# A minibinder against a bacterial peptidyl-prolyl cis-trans isomerase

The binder covers a patch of a bacterial peptidyl-prolyl cis-trans isomerase made of strands, surrounding loops and a short stretch of helix, with a mix of aromatic and polar side chains. The 70-residue minibinder meets it with its second helix, its strands and a long loop. Each target–binder complex here is modelled, so every binding outcome is a prediction, not a measurement.

Target sequence: MQVTLTTNHGDITLRLLADKAPETVANFIKYVDSGFYDNTIFHRVIDGFMIQGGGFTPGMSQKEVQAPIKNEANNGVANTRGTVAMARTNDPHSATAQFFINVKDNDFLNFQSESAHGWGYCVFAEVVEGMDVVDAIKAVDTGNAGFHADVPVNDVVIEKATKVA

Starting binder: SVKDELLRIISQYQNGEISFSELLDKLYEVGGVKPSPYANAPKPKFSYEVKKGEVVYLTLDELKEFLEKQ

Backbone model:
Amino acid sequence: MQVTLTTNHGDITLRLLADKAPETVANFIKYVDSGFYDNTIFHRVIDGFMIQGGGFTPGMSQKEVQAPIKNEANNGVANTRGTVAMARTNDPHSATAQFFINVKDNDFLNFQSESAHGWGYCVFAEVVEGMDVVDAIKAVDTGNAGFHADVPVNDVVIEKATKVA
Amino acid sequence: SVKDELLRIISQYQNGEISFSELLDKLYEVGGVKPSPYANAPKPKFSYEVKKGEVVYLTLDELKEFLEKQ
Repeated sequence: MQVTLTTNHGDITLRLLADKAPETVANFIKYVDSGFYDNTIFHRVIDGFMIQGGGFTPGMSQKEVQAPIKNEANNGVANTRGTVAMARTNDPHSATAQFFINVKDNDFLNFQSESAHGWGYCVFAEVVEGMDVVDAIKAVDTGNAGFHADVPVNDVVIEKATKVA
Repeated sequence: SVKDELLRIISQYQNGEISFSELLDKLYEVGGVKPSPYANAPKPKFSYEVKKGEVVYLTLDELKEFLEKQ
């Protein structure tokens, strides 16, 4: 199954890894089907690390989310360039809607152990088209928006998230 | 020491001598310091295990101050 993120910088198409992260993929699809990601932004963009979105609308208004899911990072899928993983809090089992796209190999994010420091971040998808769009987004000008750092000066908007064949 | 090396790496980044990507890799290699895509924090946090089972979650500036106090 694939999902296309239609952005104001172009389209990014994700292949979902349902065999590797079944609950994470089901959760992501639930947010896609409800239109949750429509008109959200990549609100944290850090060249040389990742681009993060799926939780805020333009103007940095945080959207209300559903119950968190368990961390499936122990699935053995590495955080390499072009993979997509769930953002979360310090609690390993706290992911909801926010996700990030790795713009380099980030092996320090990989599962090491079932401890607070070692759980890592669950990869559930990979970019199959539009990595050039991701590369353009990673390089946009960023600044502070209130208390938030690394926020694109001009919003990078996910206009629509759509399941594709 | 690990503390002194971590402080040197942070200074190199702040002085523009290394990239952010290099900072992340060096902090991890030297001290096991990991960036955290922390969904609810306004700034990126770094996790650092000061001793077994004792983990702190600090911004880069906070990490620098923490290491200076050691």

Every trial edits the current lead, the best binder so far.

## 1. L24→Y

L24→Y is predicted to impair binding severely, and the starting design stays the current lead. Leucine and tyrosine at this helix 2 position both rest against target F49 and F108, but binder F20 now loses target F49, and binder S21 loses target G48. The larger ring may push the helix away.

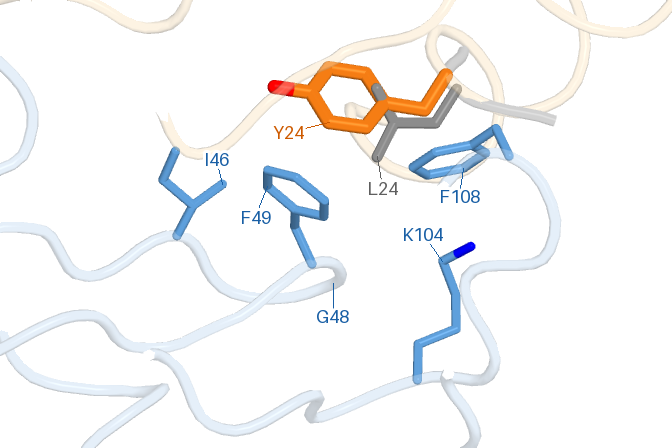
L24→Y, with the old side chain in gray, the new one in orange, and target I46, G48, F49, K104 and F108 in blue. Each close-up shows one of several predicted models, with close polar atoms joined by dashes; the text goes by what most predictions agree on, which may be fewer bonds.

## 2. L24→M/A39→G

This pair is predicted to impair binding greatly and is dropped. M24 still touches target F49 and F108. In the binder's loop, G39 keeps the backbone hydrogen bonds to target R88 and Q98 but lacks alanine's packing against A87 and R88. The missing methyl group or a looser loop could be responsible, though methionine may contribute too.

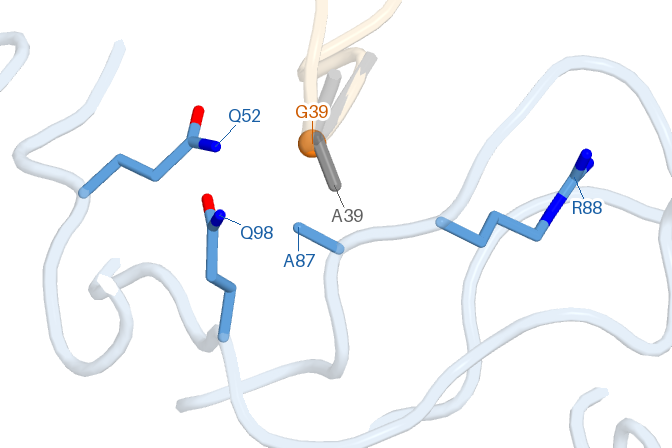
A39→G beside target A87, R88 and Q98.

## 3. P35→A

P35→A is predicted to improve binding and enters the current lead. Like proline, alanine in strand 1 lies against target F49 and F108. Binder Y28 gains contact with target D107, binder P44 reaches target R44, and binder P37 trades target L109 for M50. A smaller, less constrained residue may let its neighbours settle more favorably.

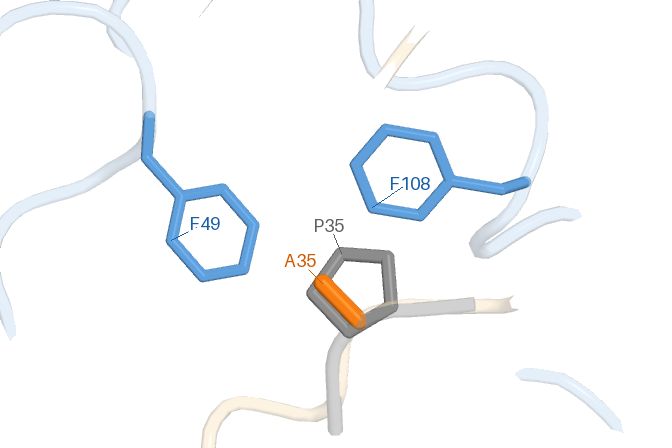
P35→A against target F49 and F108.

## 4. D25→E/P44→I

Together these edits are predicted to improve binding, and both are carried forward. E25 in helix 2 preserves aspartate's salt bridge with target K104. In strand 2, I44 retains proline's contacts with target R44 and I46 and extends to F49. That extra hydrophobic packing is a plausible cause, but neither edit is tested alone.

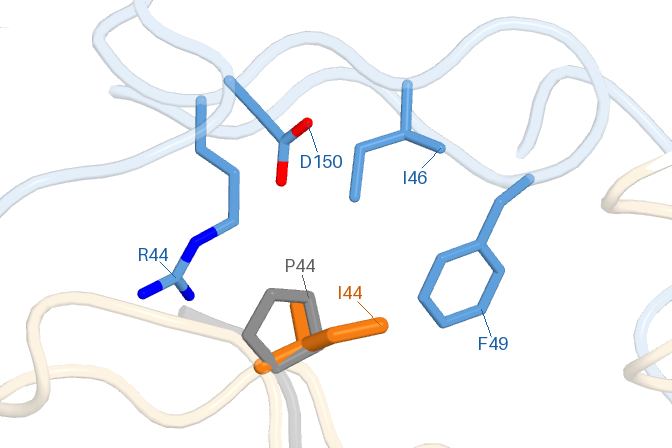
P44→I with target R44, I46, F49 and D150.

## 5. Y28→H/Y57→M

Predicted binding is essentially unchanged by Y28→H/Y57→M, so the current lead stands. H28 in helix 2 stays against target F108 but gives up tyrosine's hydrogen bond to Q112. M57 in strand 3 touches target N90 as tyrosine does, and binder Y38 gains a hydrogen bond to that residue's backbone. The changes may be minor or may cancel.

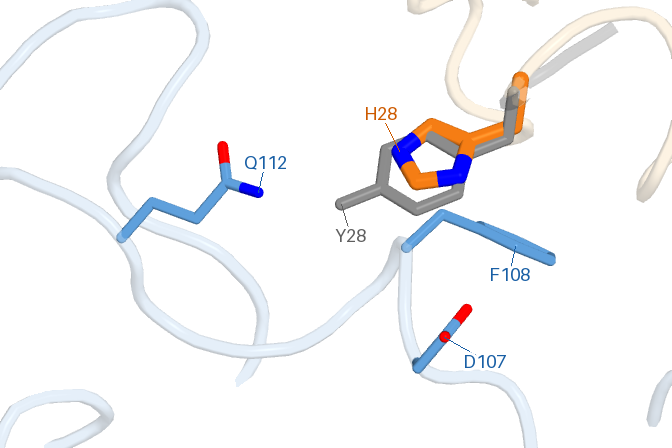
Y28→H near target D107, F108 and Q112.

## 6. Y28→N/E49→D

Y28→N/E49→D is predicted to impair binding and is not kept. N28 still touches target F108 but hydrogen-bonds to D107 instead of Q112, while binder D49 in strand 2 keeps glutamate's contact with target H117. Binder Y38 gains a hydrogen bond to the backbone of target N90. However, binder S21, E25 and G32 respectively lose their packing, salt bridge and backbone hydrogen bond with target G48, K104 and H117, suggesting that helix 2 shifts.

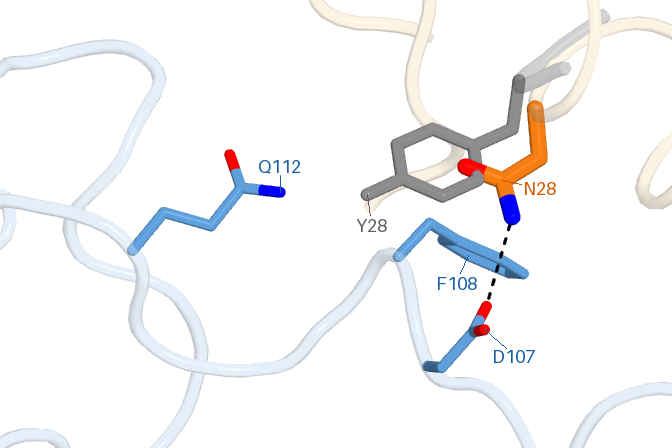
Y28→N near target D107, F108 and Q112.

## 7. P42→V/I44→M

These edits are predicted to impair binding sharply, and both are discarded. In the current lead, loop residue P42 lies against target F147 and H148 and makes a backbone hydrogen bond with A149, while I44 covers target R44, I46 and F49. The variant cannot be placed reliably, so its contacts are unknown. Losing proline's rigidity may disturb the loop, though methionine could also matter.

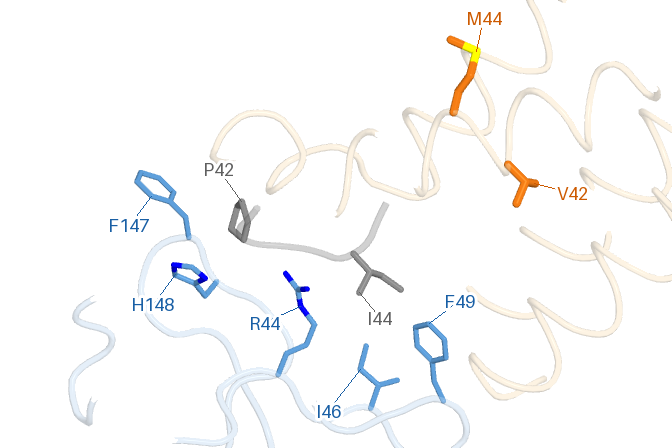
P42→V/I44→M laid onto the earlier design's pose, with target R44, I46, F49, F147 and H148.

## 8. G32→T/I44→D

G32→T/I44→D is predicted to impair binding severely, leaving the current lead in place. No dependable complex emerges. Aspartate would bring a charge to where isoleucine meets the hydrophobic target residues I46 and F49. Threonine might also distort the binder loop in which G32 makes a backbone hydrogen bond to target H117. Either could account for the result.

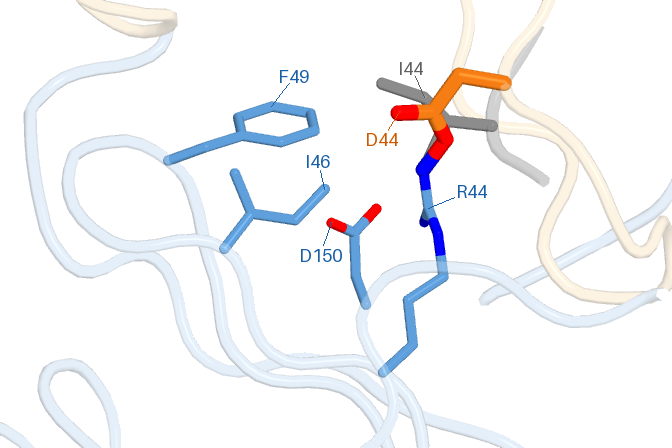
I44→D with target R44, I46, F49 and D150.

## 9. S21→A/P37→K

This combination is predicted to impair binding greatly and is set aside. Before the edits, S21 in helix 2 touches target G48 and K104, and loop residue P37 sits among target F49, F100 and Y121. Afterwards, the binder's position is uncertain. An aromatic pocket probably suits a compact proline much better than a long, charged lysine, although the effect of A21 is not separated.

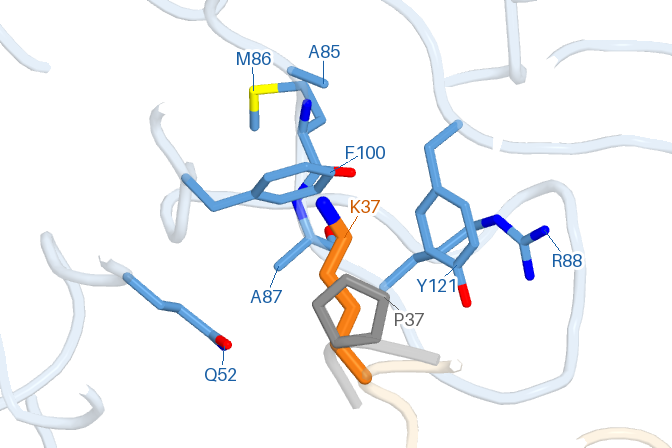
P37→K laid onto the earlier design's pose, with target Q52, M86, F100 and Y121.

## 10. E49→D

On its own, E49→D leaves predicted binding about the same, and it is not adopted. Both acidic side chains touch target H117, so length seems unimportant here. Because trial 6 starts from the same current lead, its setback probably comes from Y28→N, alone or in combination with this edit.

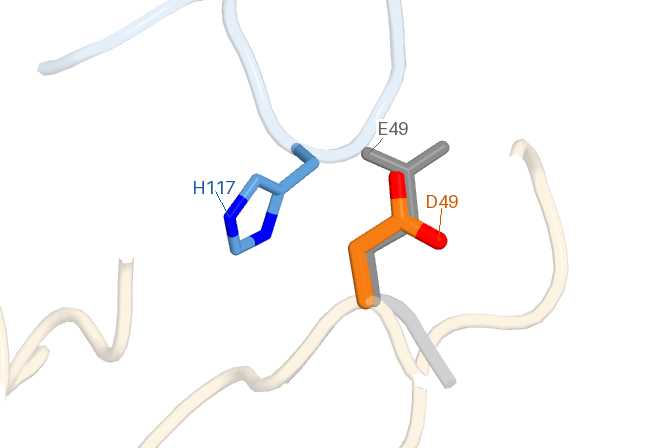
E49→D beside target H117.

## 11. Y38→L/I44→L

The two leucines are predicted to improve binding, and the variant becomes the current lead. L38 in the loop keeps tyrosine's backbone hydrogen bond to target R44 and its contact with T89, but not with N90. L44 stays on target I46 and F49 and leaves R44. Binder S21 loses target G48, and binder G32 and S36 lose their hydrogen bonds to target H117 and Y121, respectively. These losses do not explain the gain, and neither edit can be credited alone.

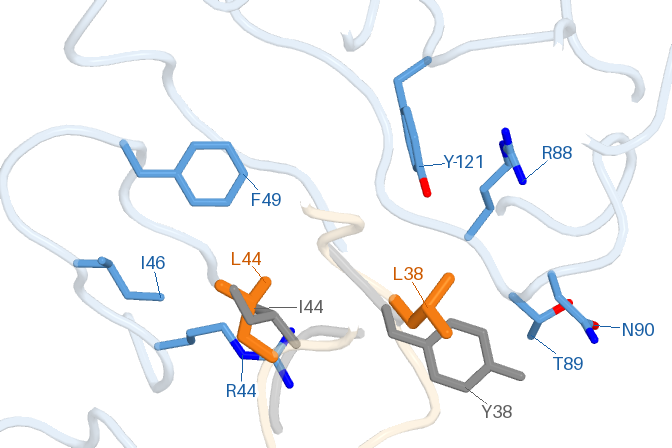
Y38→L/I44→L with target R44, I46, F49, T89 and N90.

## 12. L38→M/E49→Q

L38→M/E49→Q makes little difference to predicted binding, so neither edit is kept. M38 retains leucine's contacts, adding packing against target N90 and a backbone hydrogen bond to Q52. Binder Q49 rests against target H117, which E49 only grazes in the current lead, and binder G32 regains its hydrogen bond there. Extra contacts evidently need not bring a predicted gain.

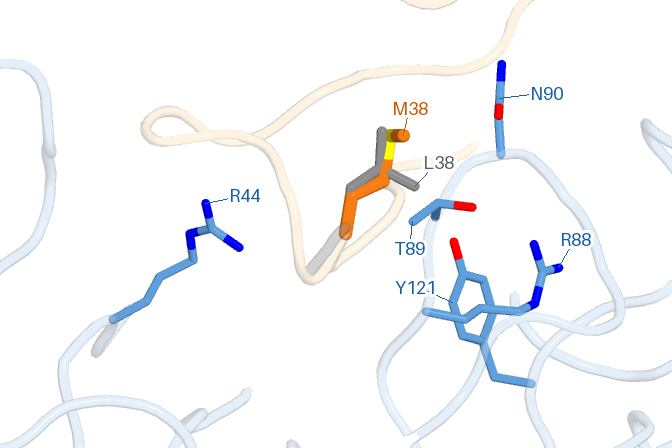
L38→M among target R44, R88, T89 and N90.

## 13. F20→V/Y57→F

With F20→V/Y57→F, predicted binding holds level and the current lead remains. Valine in helix 2 reaches target I46 as phenylalanine does, F57 keeps the contact with target N90, and binder G32 recovers its bond to target H117. Neither the ring at binder position 20 nor the hydroxyl at 57 appears essential.

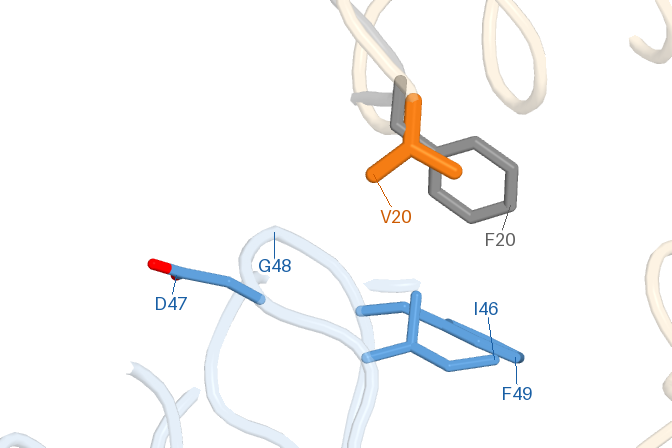
F20→V beside target I46, D47, G48 and F49.

## 14. A39→S/K43→I

No appreciable change in binding is predicted for A39→S/K43→I, which is not carried forward. S39 preserves alanine's contacts with target A87, R88 and Q98 and adds a hydrogen bond to the R88 backbone. Further along the loop, I43 touches target A149 just as lysine does. Binder S21 regains target G48, and the backbone of binder L38 bonds to target Q52. Serine seems small enough to stand in for alanine.

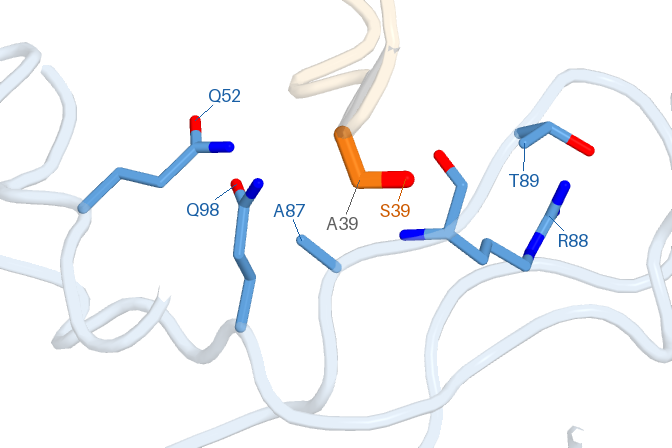
A39→S with target Q52, A87, R88 and Q98.

## 15. F20→Y/A35→L

F20→Y/A35→L is predicted to impair binding sharply and is rejected. Y20 still meets target I46, and L35 still meets target F49 and F108. Binder P37 and L44 pick up target L109 and R44, respectively, while binder K43 loses target A149. Since alanine also outperforms proline at 35, leucine may crowd a tight site, although the new hydroxyl at 20 could share the blame.

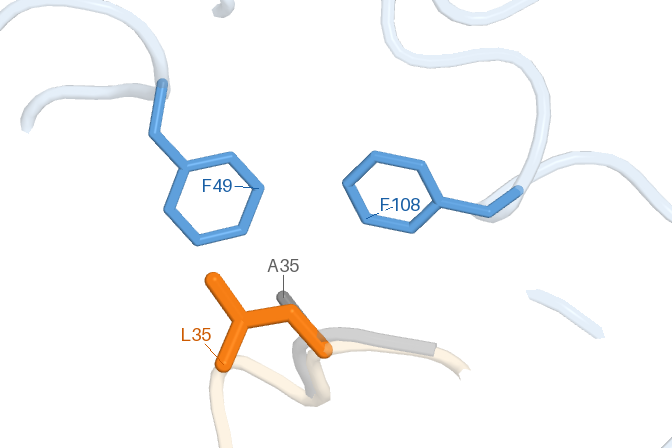
A35→L against target F49 and F108.

## 16. A41→K

A41→K is predicted to be roughly neutral for binding, and the current lead keeps alanine. Either residue in this loop position hydrogen-bonds to target R44 through its backbone, which probably explains why a much longer, charged side chain is tolerated.

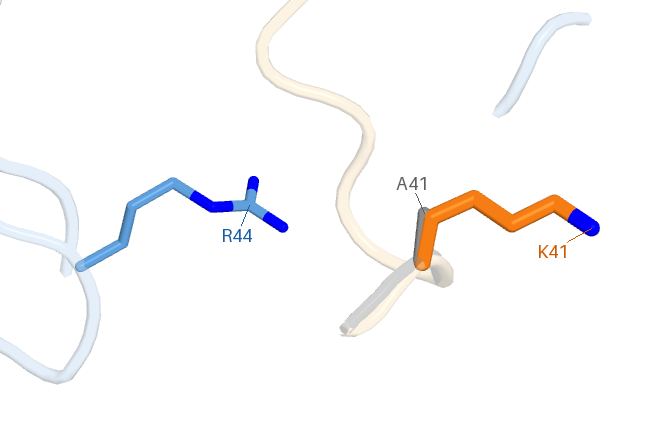
A41→K next to target R44.

## 17. L24→A/S47→N

Predicted binding stays about level with L24→A/S47→N, and the current lead is retained. A24 keeps leucine's contact with target F108 but falls short of F49. N47 in strand 2 hydrogen-bonds to target H117 as serine does, and binder S21 and G32 regain target G48 and H117, respectively. Set beside the tyrosine and methionine variants, this suggests that position 24 tolerates shortening better than lengthening.

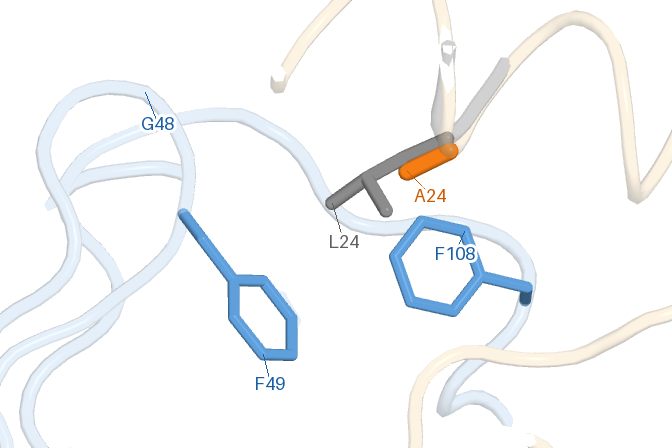
L24→A near target G48, F49 and F108.

## 18. P42→V/S47→W

This pair is predicted to impair binding severely and is dropped. The variant has no reliable placement from which to read contacts. Valine removes the proline ring that lies against target F147 and H148, while tryptophan puts a bulky ring where serine hydrogen-bonds to target H117. Either might disrupt the fit.

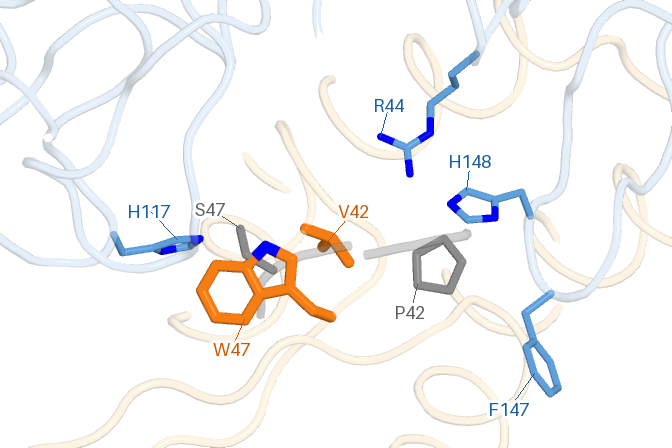
P42→V/S47→W laid onto the earlier design's pose, with target R44, H117, F147 and H148.

## 19. P42→V/K43→Q

P42→V/K43→Q is predicted to impair binding greatly, so the current lead stands. The original residues cover target F147, H148 and A149, but the variant's position is too uncertain to compare. All three variants containing P42→V fare this way, whereas the one with isoleucine at 43 holds level. Valine at 42 is thus the likely cause, though it is never tested alone.

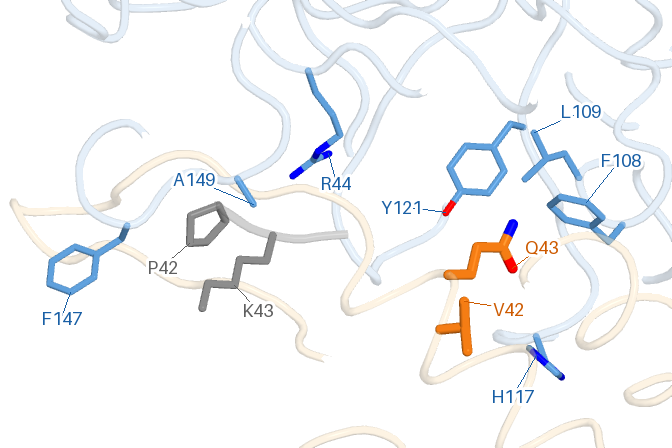
P42→V/K43→Q laid onto the earlier design's pose, with target residues including R44, F147 and A149.

## The final design

The best design is the one from trial 11. It carries D25→E/P35→A/Y38→L/P44→L relative to the start, and together these edits are predicted to improve binding greatly, with a confidently modelled interface.

Final binder: SVKDELLRIISQYQNGEISFSELLEKLYEVGGVKASPLANAPKLKFSYEVKKGEVVYLTLDELKEFLEKQ

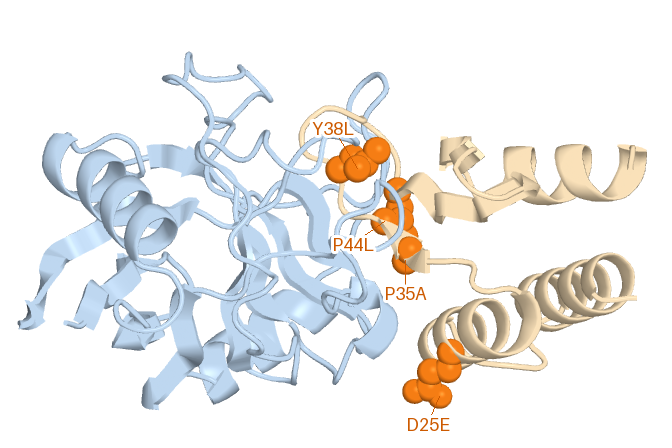
The final complex, with the target in pale blue, the binder in pale orange and side chains that differ from the start as orange spheres.

## What this target wants from a binder

The predictions favor a binder loop with proline at 37, among target F49, F100 and Y121, and at 42, against target F147 and H148. Between them, the backbone of binder residues 38, 39 and 41 hydrogen-bonds to target R44, R88 and Q98. Leucine or methionine suits 38, alanine or serine suits 39, and 41 accepts alanine or lysine.

Over the hydrophobic patch of target I46, F49 and F108, they favor nonpolar side chains of modest size: alanine at binder position 35, leucine or isoleucine at 44, and leucine or alanine at 24. At 28, a tyrosine or histidine ring against target F108 appears preferable to asparagine. Binder K34, never edited, links target F108, Q112 and H117, and serine or asparagine at binder position 47 also bonds to H117.

The predictions argue most directly against tyrosine at binder position 24. From paired edits, and so with less certainty, they also argue against leucine at 35, lysine at 37, glycine at 39, valine at 42 and aspartate at 44.